# A nanobody against a PqqD family protein

The starting design is a nanobody that rests its third binding loop, CDR3, against a PqqD family protein from Bacillota.

Target sequence: MMDSGNIRKNPKLITRITDGEAVIMHPDLGKVLSLNEVGSFIWEMADGSRNREQLLDAVCSEFDVDREQAAGDLDEFLDTLREKDLLED

Starting nanobody: QVQLVESGGGLVQAEGSLRLSCLVSGDVRSLGDMGWYRQAPGKQREFVARIDGGGTETYADSVRGRFTISKDNSKKTLYLQMGSLQPEDTAVYYCRLDTGILYWGQGTQVTVSS

Here is the predicted structure of the unmutated complex.
């Protein structure tokens, strides 16, 4: 049973990371999409132990970014992952 | 579905100029970080120029002063004005959109003859 608000990548997917950039693979469908360095960081941190605010904290701690802009970017990124069924519901 | 389509490549004489375009189609909320990369035969893809959401331009040392990146948000189009072209600029040029997810175009060939 998933924690309320915690964000977890779909466990059926495979991630390969090369030089800080993740490629998300579906075992039956192949390559799904590629992520930049920040997106890859968020993807790795989305292991079910963190909610949206904790992910934002992690991004702001790891990267030198404006928090308000990072919050909006994170929300758009997560919305895209949900639309593509890349997160566990 | 987001797609990037480059155009404007071709054959040009050394010291010549070309203007590349990259049209972004599909439902994107912002053009965010966009850039140009290039790949010569047998080499790895390399960075050329980037323009971020705030308009800050970054260039590879090899093209600084010769190339100018720009974008037109209303036309959803990224541009690369290439001047003082040299044979070593010969490559397939790729457009990239970075929204946290990386989108690439199919590329446009630029060939500079000596």
């Amino acid at each position: 049973m998933m924690d309320s608000g915690n964000i977890r990548k779909n466990p059926k997917l495979i991630t390969r990371i090369t030089d800080g950039e993740a490629v998300i693979m579906h075992p039956d469908l192949g390559k799904v999409l590629s992520l930049n360095e920040v997106g890859s960081f968020i993807w790795e941190m989305a292991d079910g132990s963190r909610n949206r605010e904790q992910l934002l904290d992690a991004v702001c701690s790891e990267f030198d970014v404006d928090r308000e802009q990072a919050a909006g970017d994170l929300d758009e990124f997560l919305d895209t992952l949900r639309e593509k069924d890349l997160l566990e519901d | 579905q987001v797609q990037l389509v480059e155009s404007g490549g071709g054959l040009v004489q050394a010291e010549g100029s070309l203007r590349l375009s990259c049209l972004v189609s599909g439902d994107v909320r912002s053009l965010g970080d966009m850039g140009w990369y290039r790949q010569a035969p047998g080499k790895q893809r390399e960075f050329v120029a980037r323009i971020d959401g705030g308009g800050t331009e970054t260039y590879a040392d090899s093209v600084r002063g010769r190339f100018t990146i720009s974008k037109d948000n209303s036309k959803k189009t990224l541009y690369l004005q290439m001047g003082s072209l040299q044979p070593e600029d010969t490559a397939v040029y790729y457009c990239r959109l970075d929204t946290g997810i990386l989108y690439w175009g199919q590329g446009t060939q630029v060939t500079v003859s000596s």

Residues are numbered sequentially along each chain, without an antibody numbering scheme. All structures and binding effects here are computed, and none has been tested experimentally.

The binder's Leu102 makes a backbone-to-backbone hydrogen bond with Ser34 in a target strand and lies against the target's Ser34, Leu35 and Asn36. The binder's Gly100 and Asp98 both hydrogen-bond to Asn36, a loop residue, while its Ile101 nestles against the target's Leu33, Phe77 and Thr80.

Every edit below is in the nanobody, and each mutant is compared with the parent sequence, the best design up to that point.

## CDR2 and the helix around target Asp73

For the mutant carrying Gly53 to Arg in CDR2 and Thr99 to Asn in CDR3, predicted association is favored over the parent sequence. Gly53 has no lasting contact, whereas arginine lies along the target's Gln69 and forms a salt bridge with its Asp73. Position 99 merely trades a graze of target Phe77 for one of Glu76. The charge pair is the likelier explanation, though this mutant cannot separate the edits. Both are carried forward.

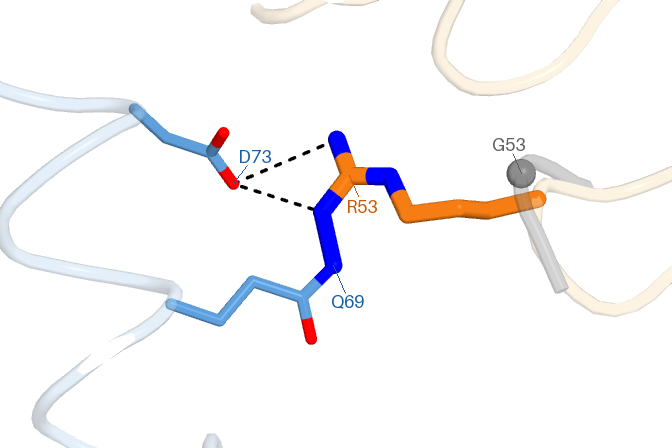
Gly53 to Arg beside target Gln69 and Asp73, with the old side chain gray, the new one orange and target residues blue. Throughout, dashed lines are the polar contacts of just the one model drawn; the discussion ignores those that don't recur across predictions.

## CDR3 along the target strand and loop

Modeling Ile101 to Met with Leu102 to Phe places the mutant far below the parent sequence. In the parent, Ile101 fits against the target's Leu33, Leu35, Phe77 and Thr80, and Leu102 pairs with the strand. The mutant has no reliable pose. Flexible methionine or bulky phenylalanine may spoil the fit, but neither can be singled out.

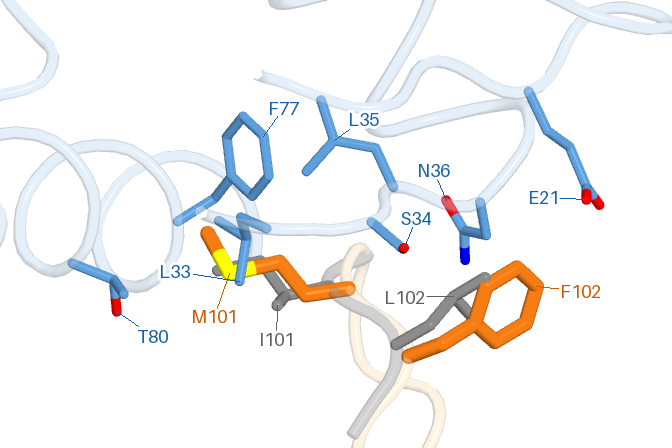
Ile101 to Met and Leu102 to Phe, with target Leu33, Ser34, Leu35, Asn36, Phe77 and Thr80.

For Asp98 to Asn, the predicted effect on binding is strongly unfavorable. Aspartate touches and hydrogen-bonds to the target's Asn36, and the mutant cannot be placed with confidence. An amide could make a similar bond, so the contacts do not explain the loss.

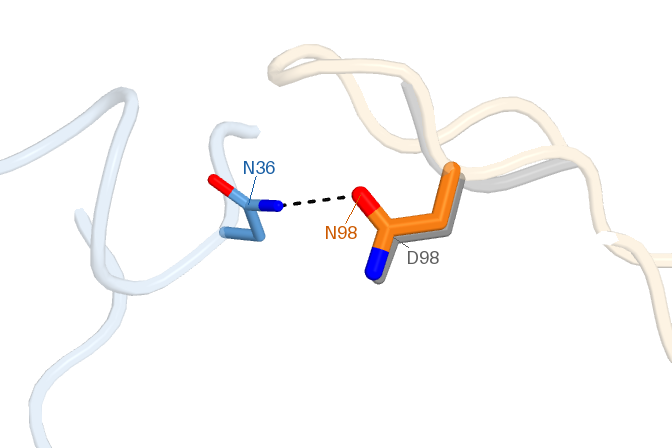
Asp98 to Asn beside target Asn36.

Think of Asp27 to Tyr in CDR1, together with Asp98 to Asn, as a large predicted downgrade to binding. In the parent sequence Asp27 only brushes the target's Glu76, while Asp98 holds Asn36. No dependable pose emerges. Asn98 alone does the same, so we learn only that Tyr27 does not rescue it.

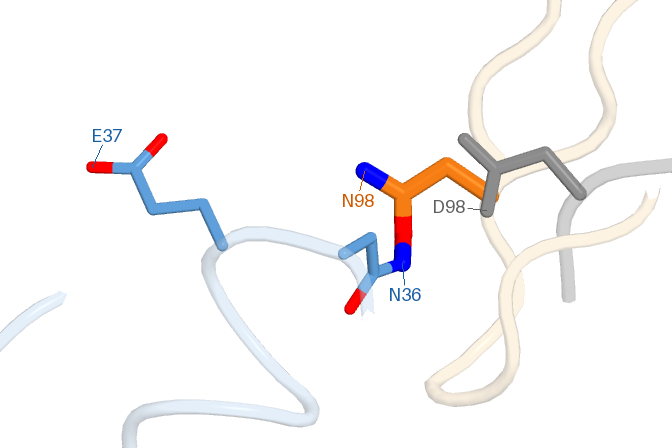
Asp98 to Asn with target Asn36 and Glu37.

If we introduce Tyr103 to Lys, the model predicts much looser binding. Tyr103 scarcely reaches the target's Thr80, yet without it the binder has no convincing placement. So light a contact cannot account for this; the ring may help support CDR3 itself.

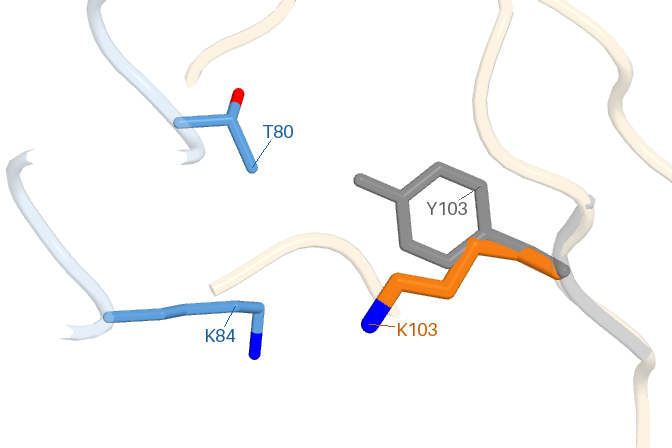
Tyr103 to Lys near target Thr80 and Lys84.

With Asp98 to Glu, the modeled association seems to hold. The longer acid keeps the hydrogen bond to the target's Asn36 but no longer lies snugly against it. Extra reach brings no apparent benefit, and Asp98 stays.

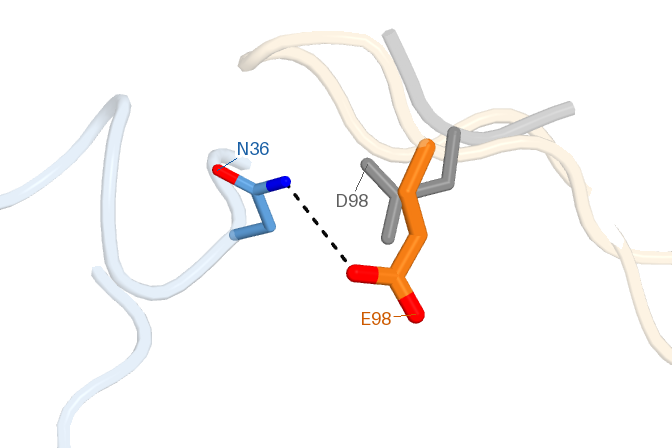
Asp98 to Glu beside target Asn36.

## CDR2, CDR3 and the helical face

For the mutant carrying Arg53 to Pro, predicted association is disfavored relative to the parent sequence. Proline loses both the contact with target Gln69 and the salt bridge to Asp73. Like the original glycine, it has neither reach nor charge, which supports a real contribution from arginine, although proline may also constrain the loop.

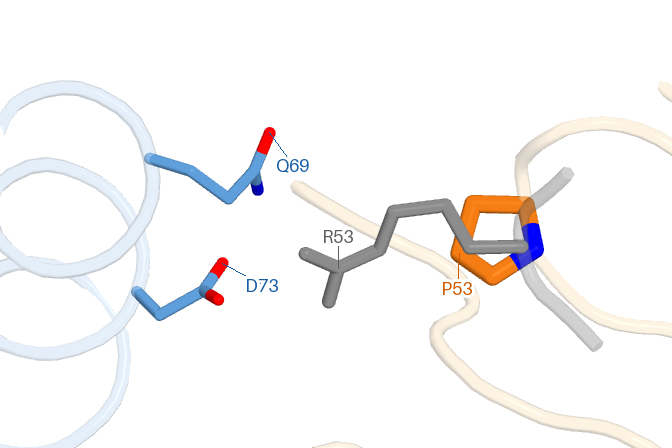
Arg53 to Pro with target Gln69 and Asp73.

Modeling Gly100 to Tyr places it above the parent sequence. Glycine offers only its backbone hydrogen bond to the target's Asn36. Tyrosine keeps that bond and sets its ring against the target's Val38, Gly39, Ile42, Asp73 and Phe77. Covering this largely nonpolar patch between helices probably explains the gain, and Tyr100 joins the parent sequence.

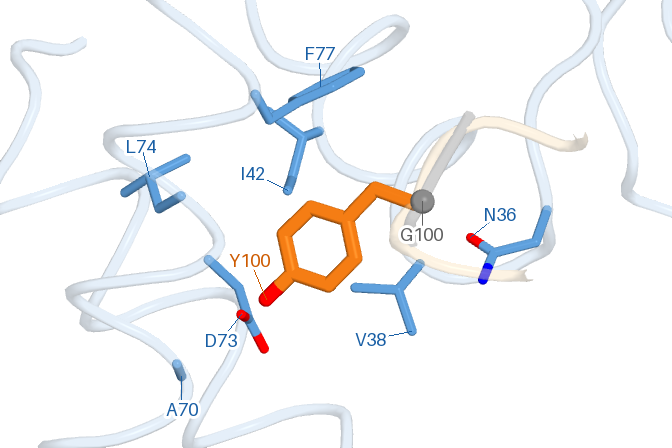
Gly100 to Tyr with target Asn36, Val38, Ile42, Ala70, Asp73, Leu74 and Phe77.

For Asp98 to Asn combined with Tyr100 to Phe, the predicted effect is about nil. Phenylalanine keeps tyrosine's contacts and adds the target's Leu74, suggesting that the ring matters more than the hydroxyl. Asn98 hydrogen-bonds to target Asn36, and this time the complex keeps a credible pose. Neither edit is adopted.

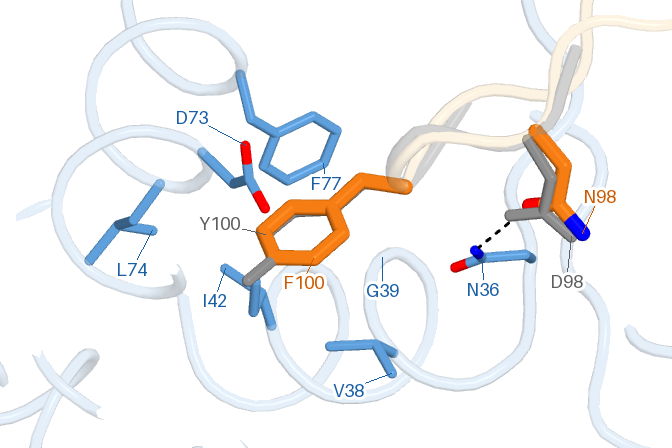
Tyr100 to Phe and Asp98 to Asn, with target Asn36, Val38, Gly39, Ile42, Asp73, Leu74 and Phe77.

## CDR1 and CDR3 across the interface

Think of Arg29 to Asn in CDR1 as a neutral edit for predicted binding. Arginine rests on the target's Gly72 and Glu76 and makes a backbone hydrogen bond to Glu76. Asparagine retains only the bond, so the packing appears dispensable. Arg29 remains.

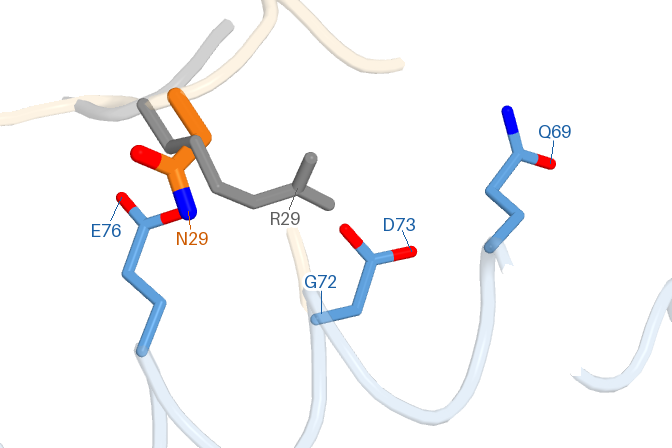
Arg29 to Asn with target Gln69, Gly72, Asp73 and Glu76.

If we introduce Asp98 to Tyr and Ile101 to Phe, we can expect far looser binding. Asp98 normally bonds to the target's Asn36, and Ile101 fits against Leu33, Phe77 and Thr80, but this mutant finds no trustworthy pose. Two new rings may crowd the site, though either edit could be responsible.

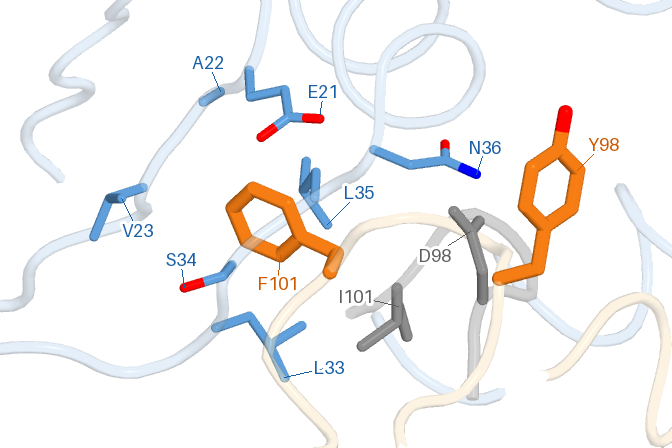
Ile101 to Phe and Asp98 to Tyr, laid onto the earlier design's pose, with target Glu21, Leu33, Ser34, Leu35 and Asn36.

With Ser30 to Asp in CDR1 and Tyr100 to Phe, the modeled association seems unchanged. Serine skims the target's Gln69 and Glu76, while aspartate brings a negative charge near its Asp73. Phe100 again covers the nonpolar patch and adds Leu74. Small effects could be canceling, and the parent sequence stands.

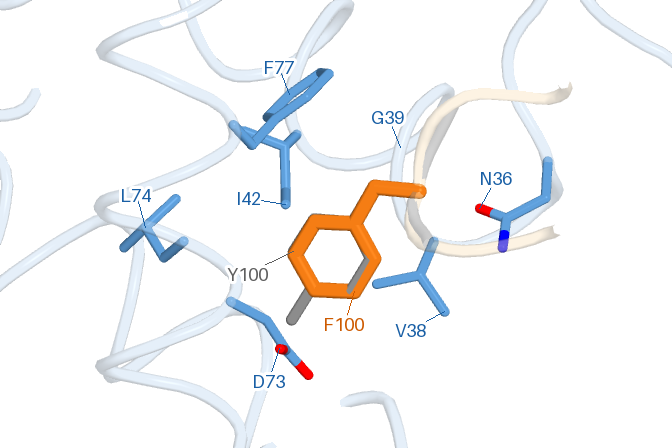
Tyr100 to Phe with target Asn36, Val38, Gly39, Ile42, Asp73, Leu74 and Phe77.

For the mutant carrying Arg29 to Thr, predicted association is on par with the parent sequence. Threonine gives up arginine's packing but still hydrogen-bonds to the target's Glu76, and the binder's Asp27 now sits near the similarly charged target Glu83. Position 29 seems tolerant of small polar residues, and the edit is set aside.

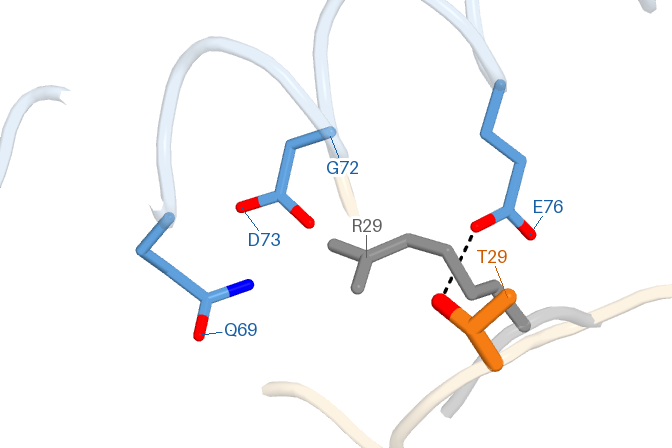
Arg29 to Thr with target Gln69, Gly72, Asp73 and Glu76.

Modeling Asp98 to Asn on the current parent sequence places the mutant above it. Asparagine both touches and hydrogen-bonds to the target's Asn36, just as aspartate does, so the contacts do not explain the gain. The same edit fares very badly with Gly100 and is neutral when paired with Phe100. Perhaps a ring at 100 secures the loop enough to tolerate the amide, with a benefit emerging only beside tyrosine. Asn98 is carried forward.

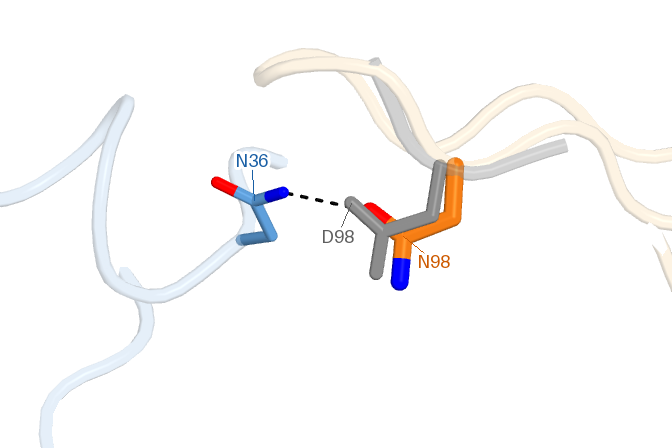
Asp98 to Asn beside target Asn36.

## CDR1 near target Gln69 and Asp73

For Ser30 to Asp with Glu57 to Thr in CDR2, the predicted effect on binding is negligible. Ser30 has no persistent contact in this parent sequence, and aspartate only grazes the target's Gln69. Position 57 stays clear of the target in either form. Neither edit is kept.

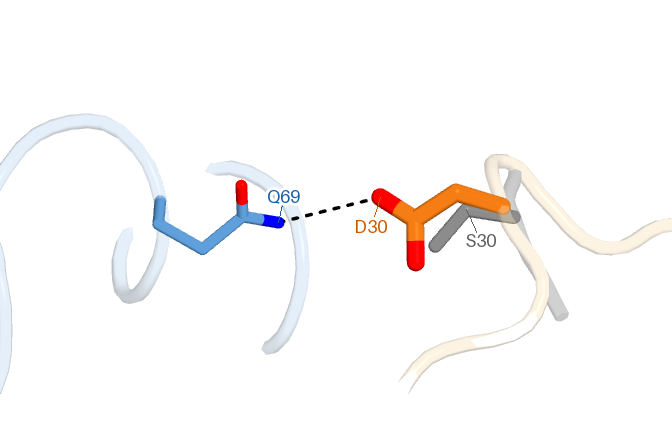
Ser30 to Asp near target Gln69.

Think of Ser30 to Asp alone as making little difference to predicted binding. Where serine has no partner, aspartate comes close to the target's Asp73. Like charges repel, but the cost appears small here, perhaps because water screens them. The parent sequence is unchanged.

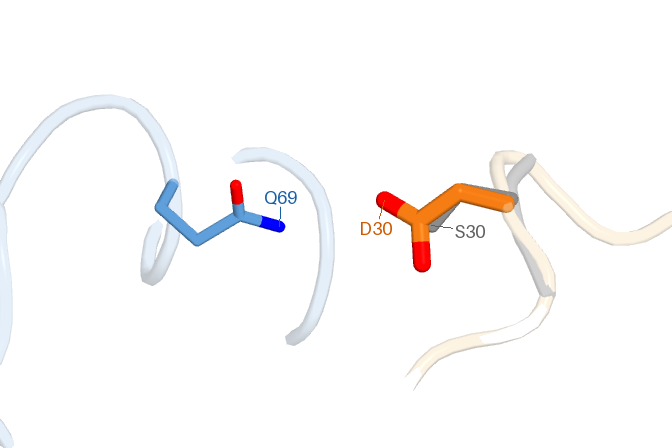
Ser30 to Asp on its own, with target Gln69.

If we introduce Ser30 to Asp together with Gly32 to Ala, also in CDR1, the model predicts tighter binding. Asp30 again lies near the target's Asp73, and position 32 makes no regular contact before or after. Elsewhere, the binder's Asn99 gains a hydrogen bond to Asp73. Since Asp30 alone is neutral, the gain points to Ala32, at least in this pairing. Alanine restricts the backbone more than glycine and may help position the neighboring CDR3. Both edits are kept.

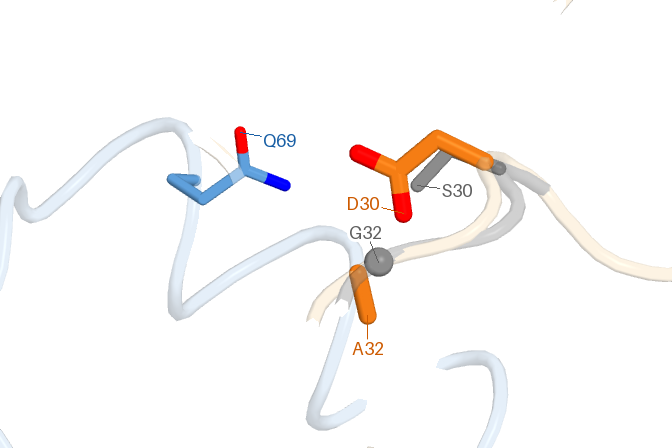
Ser30 to Asp and Gly32 to Ala, with target Gln69.

## The interface as a whole

That mutant is the best design overall, with a confidently modeled interface and predicted binding far better than the start's. It carries Asp30, Ala32, Arg53, Asn98, Asn99 and Tyr100.

Final nanobody: QVQLVESGGGLVQAEGSLRLSCLVSGDVRDLADMGWYRQAPGKQREFVARIDRGGTETYADSVRGRFTISKDNSKKTLYLQMGSLQPEDTAVYYCRLNNYILYWGQGTQVTVSS

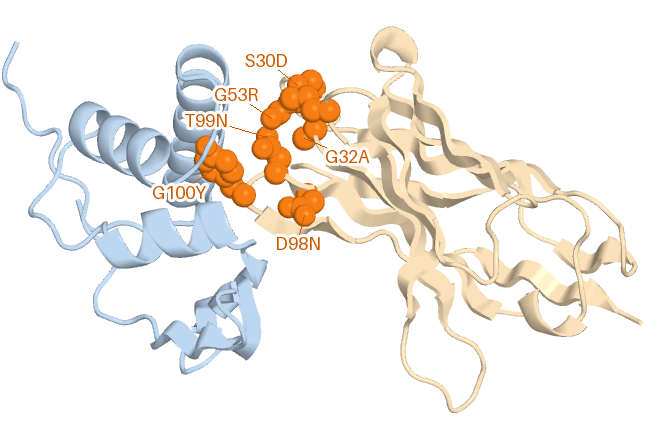
The final complex, with the target pale blue, the binder pale orange and side chains that differ from the start as orange spheres.

The predictions favor a CDR3 that bonds through its backbone to the target's Ser34 and Asn36 and puts an aromatic ring at binder position 100, over the patch around target Val38, Ile42 and Phe77. Binder position 98 suits a modest polar side chain that bonds to target Asn36, with asparagine preferred only alongside Tyr100.

The target's Asp73 is the main polar partner, forming salt bridges with the binder's Arg53 and Arg29 and a hydrogen bond with Asn99 in the final model. Arginine is favored at 53, while 29 also accepts small polar residues. Ala32 appears to help indirectly, at least with Asp30 present.

The predictions argue against proline at binder position 53 and lysine at 103. They also favor keeping the branched, nonpolar Ile101 and Leu102 and avoiding a ring at 98, although those replacements were tried only in pairs.